Q: The target is a DUF1801 domain-containing protein from a Phycisphaerales bacterium.

Target sequence: MAKMVATKSADPDAFMRDLDHPHKELAQAVRRAIRAADKSLVEGVKWNAPSFQHHGDDRITLNLSAKDCVRVIFHCGAKPPKTKPKAPIVDQESAVLEWPSNDRAIMTFPSAEVFMAHKKELAEMVKKWIEATA

Starting nanobody, numbered sequentially: QVQLQESGGGLVQAGGSLRLSCAASGSTSNIKLMGWYRQAPGKQREFVAISTSSGDIYAGSVKGRFTISRDNAKNTVYLQMNSLEPEDTAVYYCNVVRIVNLYWGQGTQVTVSA

In silico complex, binder last:
């Protein structure tokens, strides 16, 4: 926060360039994987991290608040629909995937090795999430 | 909250073996990832191995020499370290990911003498 106030830019490349994080290179690799998985996404900066929008709504946002991992948050935006799904909105299993709620999923990458082993699962989740929340 | 207790570190000659243990206690249901990292003096903490439901993942520097294993009934992860080299000298840390939170042990020292 105070230590990391380098820019309020909407430019995610500038944000990442100025970022002081032990897993900065891992976060950059995660960004590339998300962009590659769905070319329609528009990347910006929200909640002090890169965030990917589909049709103007944030859907996939990195969480860089912890120094010891990179997280990818799959969500329904700042003001999600009032009606909650009865089951997880995407049918996906992964050792790195957890579901705090039926419409919010999190992938946690504590190392580059774990990310590389699950990179295909991240790409699949991106595609499924954008389709399910479109 | 998850509490982690490491054990099994010590001093060993090059070529020797050690077995590290890490027992998790507290709120331990649904732990998906349990693993080991290490930190040598003056270096960043680095990945060693992690046990997942879909398989075990190792750092390239320890493949073939180290074996991770897990006893889910005891919520305990083990690291069998064979053919130890002086470069393996480090504090070894247990790591658990549970409900998106990372938990770390206090570390156990492994010293490999020539």

All structures and binding outcomes here are computed predictions, not measurements.

What does I57Q do in the binder's CDR2?

A: It is expected to hurt. Ile57 rests against Glu113, Val114 and Ala117 on a target helix. The glutamine design has no reliable pose, but a polar amide probably suits this largely nonpolar patch less well. The starting design remains the template for further edits.

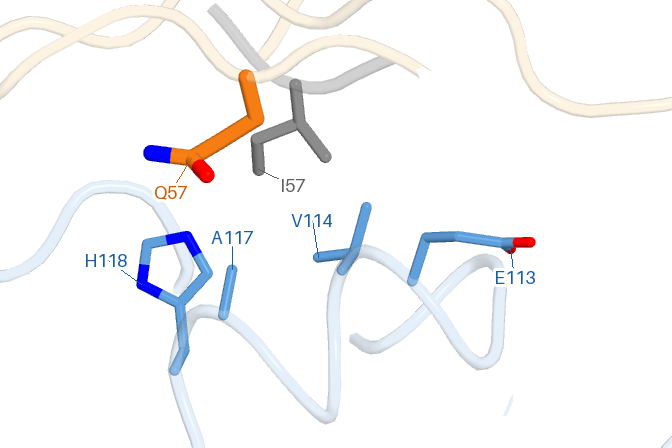
I57Q beside target Glu113, Val114, Ala117 and His118, with the old side chain gray, the new one orange and target residues blue. Dashes in these pictures mark polar contacts in a single prediction; the text follows the consensus of the predictions, so the two can differ.

Q: And proline there, I57P?

A: This too is expected to hurt, and its placement is uncertain. Proline is nonpolar, but its short ring may fail to reach the helix, and it constrains the backbone.

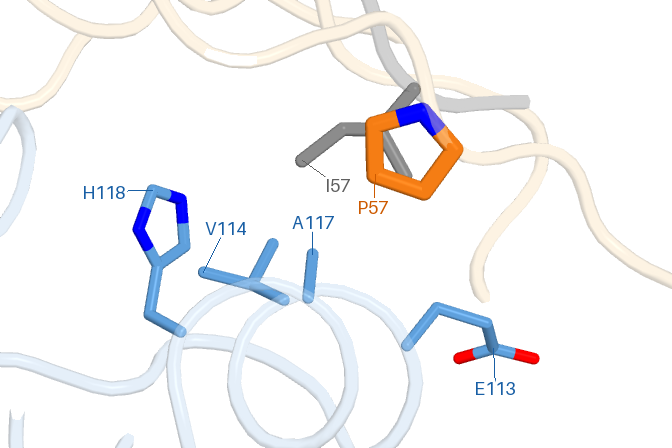
I57P with target Glu113, Val114, Ala117 and His118.

Q: What about S53A, I57N and L102M together?

A: The combination is expected to hurt. Binder Ser53 only grazes target Ala95, whereas Ile57 covers the helix and CDR3's Leu102 lies against target Asp68 and Cys69. Losing isoleucine again is a plausible cause, but with three edits and no dependable pose, none can be singled out.

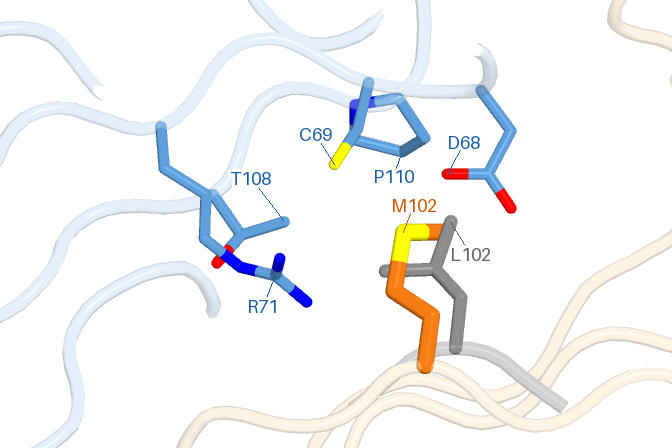
L102M with target Asp68, Cys69, Arg71, Thr108 and Pro110.

Q: How does V100K fare in CDR3?

A: Lysine is expected to hurt. Val100 makes backbone hydrogen bonds to target Arg71 and Glu98, and nestles against Glu98 and Ile106. The new pose is unresolved, though a positive charge might sit poorly between that arginine and isoleucine.

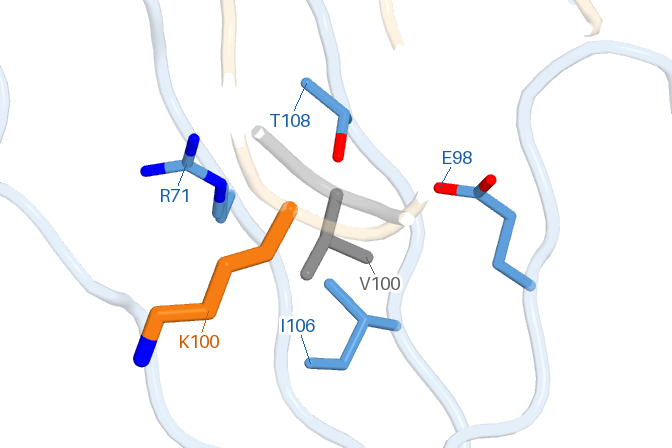
V100K laid onto the earlier pose, with target Arg71, Glu98, Ile106 and Thr108.

Q: Suppose K32R, I50L and V97I are combined?

A: Together they are expected to hurt. CDR1's Lys32 lies against target Ala95 and hydrogen-bonds to the backbone of target Leu97. Binder Ile50 meets target Val114, while binder Val97 brushes target Glu98 and Thr108. Each edit keeps the chemistry and alters the shape, but no trustworthy pose shows which matters.

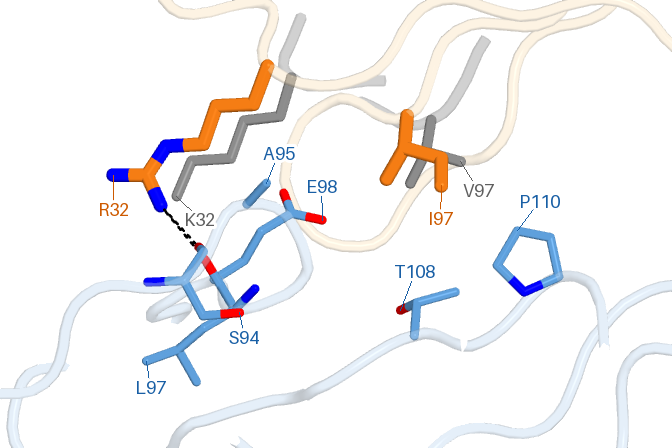
K32R and V97I with target Ser94, Ala95, Leu97, Glu98, Thr108 and Pro110.

Q: What of L33P, S54K and R98K?

A: That set is expected to hurt. Binder Leu33 leans on target Ala95, Ser54 skims target Ala95 and His118, and Arg98 hardly reaches target Glu98. Proline could distort CDR1, but the pose is uncertain and the edits' effects cannot be separated.

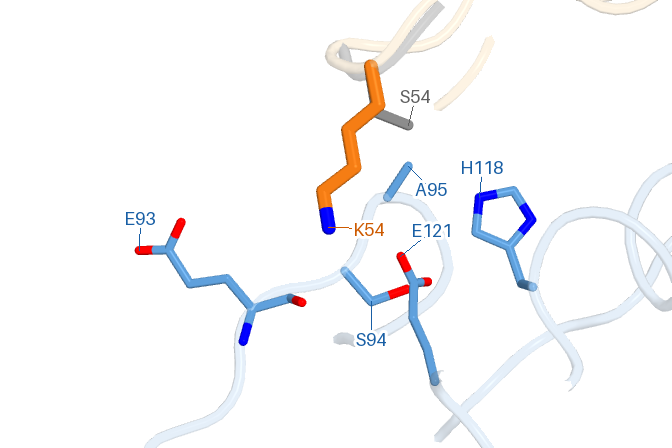
S54K laid onto the earlier pose, with target Glu93, Ser94, Ala95, His118 and Glu121.

Q: What does K32R do alone?

A: It is expected to make little difference, so the template stays. Arginine keeps the positive charge and could replace lysine's hydrogen bond to the target's Leu97 backbone, although no firm pose confirms this. The earlier triple's setback therefore probably involves I50L, V97I or the combination.

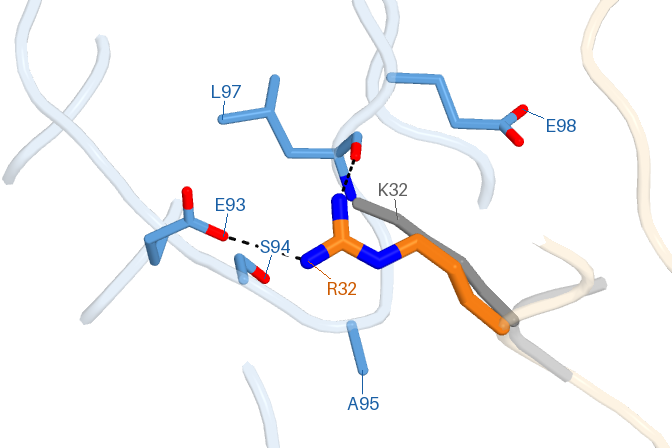
K32R with target Glu93, Ser94, Ala95, Leu97 and Glu98.

Q: And K32L?

A: Leucine is expected to hurt. Its placement is unclear, but while it might still touch target Ala95, its side chain cannot donate a hydrogen bond to the Leu97 backbone.

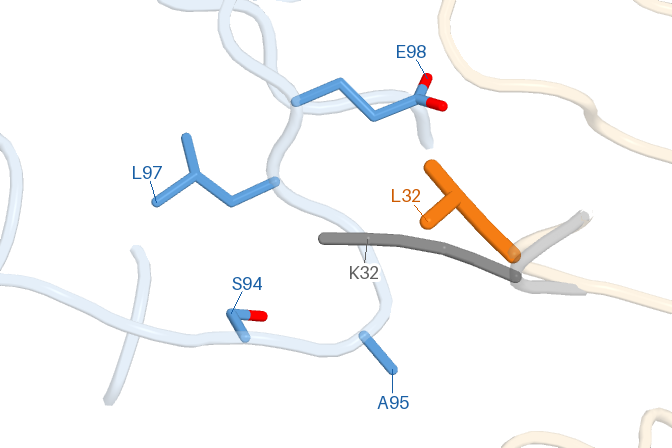
K32L laid onto the earlier pose, with target Ser94, Ala95, Leu97 and Glu98.

Q: What happens with T52E in CDR2?

A: It is expected to help greatly, and this design becomes the template. Thr52 scarcely touches target Ala95. The longer glutamate settles against both Ala95 and His118 and hydrogen-bonds to the histidine, plausibly tying the target's loop and helix to one binder residue.

CDR3 also shifts. Backbone hydrogen bonds to target Arg71 now come from binder Arg98 and Ile99, and binder Val97 meets target Pro110. Binder Val100 gives up its bond to Arg71 and its contacts with target Glu98.

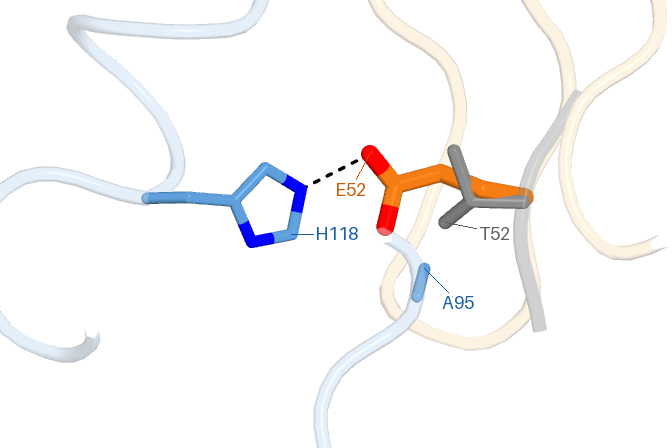
T52E with target Ala95 and His118.

Q: How about N101D in CDR3?

A: The edit is expected to hurt. Asparagine and aspartate both merely graze target Arg71, so the added charge gains no salt bridge. Elsewhere, binder Phe47 replaces Ile50 against target Val114. These contacts do not clearly explain the result.

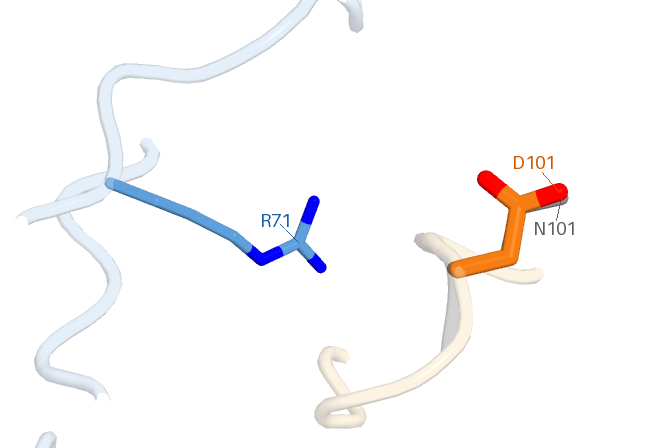
N101D with target Arg71.

Q: What does K32M do?

A: Methionine is expected to hurt badly. In this template, Lys32 hydrogen-bonds to the backbones of target Ser94 and Leu97 and rests on Ala95. No reliable pose emerges, but methionine offers similar length without the charged donor. Taken with arginine and leucine, this suggests that the tip is what counts.

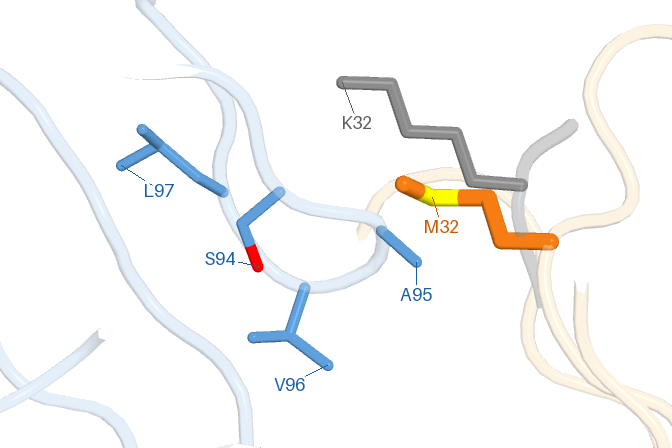
K32M with target Ser94, Ala95, Val96 and Leu97.

Q: And V100L?

A: Leucine is expected to help, and it joins the template. Both residues only brush target Arg71, so the contacts leave the gain unexplained. Given the lysine result, the position may prefer an uncharged, nonpolar side chain.

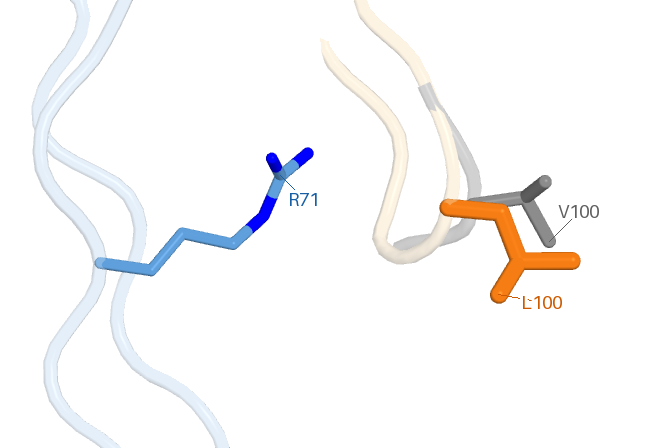
V100L with target Arg71.

Q: What about G55Q, R98K and I99G together?

A: They are expected to help, and all three enter the template. In CDR2, Gly55 has no lasting contact, while glutamine lightly touches target Ala117 and His118. Binder position 98 loses its backbone hydrogen bond to target Arg71 and keeps no steady contact. Binder Ile99 has backbone bonds to target Arg71 and Glu98 and lies against Glu98 and Pro100, whereas glycine just skims Glu98.

Meanwhile, binder Lys32 gains packing and a salt bridge with target Glu98, and binder Leu100 takes up a backbone bond to Arg71. Binder Leu33 leaves target Val96, and binder Val97 leaves target Thr108 and Pro110. A slimmer, more flexible CDR3 may make room for the salt bridge, but no single edit can take the credit.

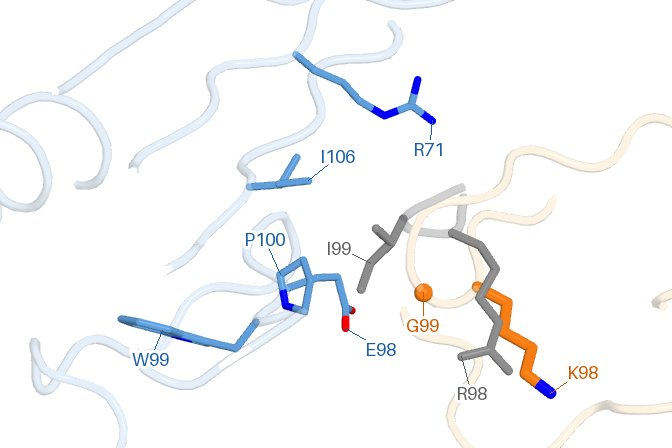
I99G and R98K with target Arg71, Glu98, Trp99, Pro100 and Ile106.

Q: How does L102S fare?

A: Serine is expected to hurt severely. It trades leucine's packing on target Asp68 and Cys69 for a hydrogen bond to Asp68. Binder Lys32 and Leu100 also lose their contacts with target Glu98, including the salt bridge.

New contacts appear, from binder Leu33 to target Ala95, Phe47 to target Val114, and Gly99's backbone to target Glu98, but apparently do not compensate. Leucine's bulk may hold CDR3 in place.

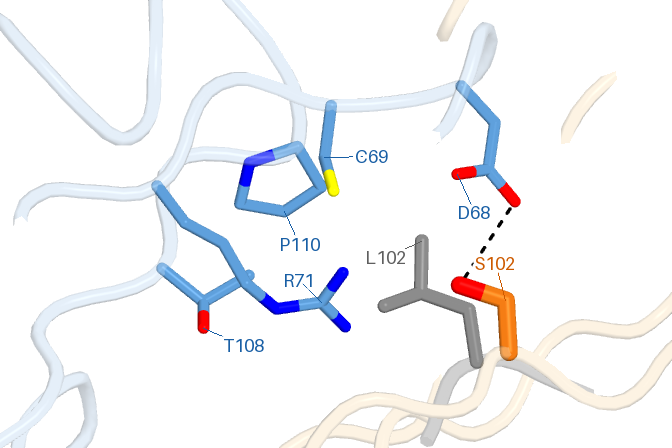
L102S with target Asp68, Cys69, Arg71, Thr108 and Pro110.

Q: What does I57Y do?

A: It is expected to hurt a great deal. Isoleucine spans target Glu113, Val114 and Ala117, but tyrosine keeps only Ala117. Binder Glu52 stops packing on target His118, and binder Tyr37 moves its hydrogen bond from the backbone of target Pro110 to Ser111, which it also leans on. The ring seems too large for this patch, shifting the binder along the helix.

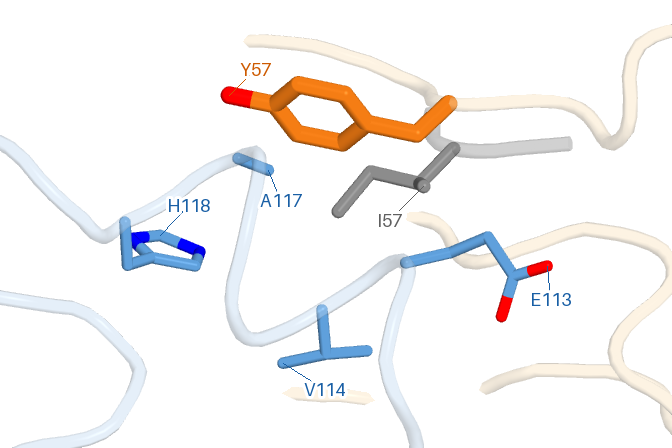
I57Y with target Glu113, Val114, Ala117 and His118.

Q: Which design is best overall?

A: The one carrying T52E, G55Q, R98K, I99G and V100L. It is predicted to bind far better than the start, and its interface is modelled with confidence.

Its sequence: QVQLQESGGGLVQAGGSLRLSCAASGSTSNIKLMGWYRQAPGKQREFVAISESSQDIYAGSVKGRFTISRDNAKNTVYLQMNSLEPEDTAVYYCNVVKGLNLYWGQGTQVTVSA

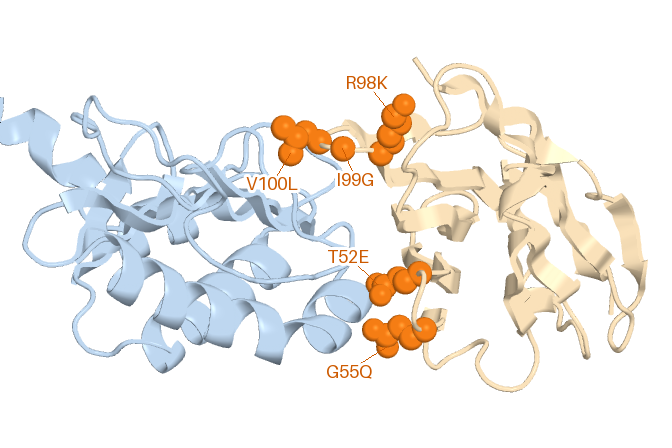
The whole final complex, with the target pale blue, the binder pale orange and side chains that differ from the start as orange spheres.

Q: What does this target want from a binder?

A: Along the target's helix, the predictions favor glutamate at binder position 52 to reach His118, and isoleucine at 57 to fit Glu113, Val114 and Ala117. At binder position 32, they favor a positively charged hydrogen-bond donor facing the target's Leu97 backbone and Glu98.

In CDR3, they favor leucine at 100, against target Glu98 and Ile106 with a backbone bond to Arg71, and leucine at 102, against target Asp68 and Cys69. Glutamine at 55, lysine at 98 and glycine at 99 are supported only as a group.

Binder Tyr37, Phe47, Ile50 and Trp104 complete the modelled interface, meeting target Pro110, Ser111 and Glu113, Val114, and Asp68 respectively, though none is edited alone. The predictions argue against nonpolar residues at binder position 32, glutamine, proline or tyrosine at 57, lysine at 100, aspartate at 101 and serine at 102.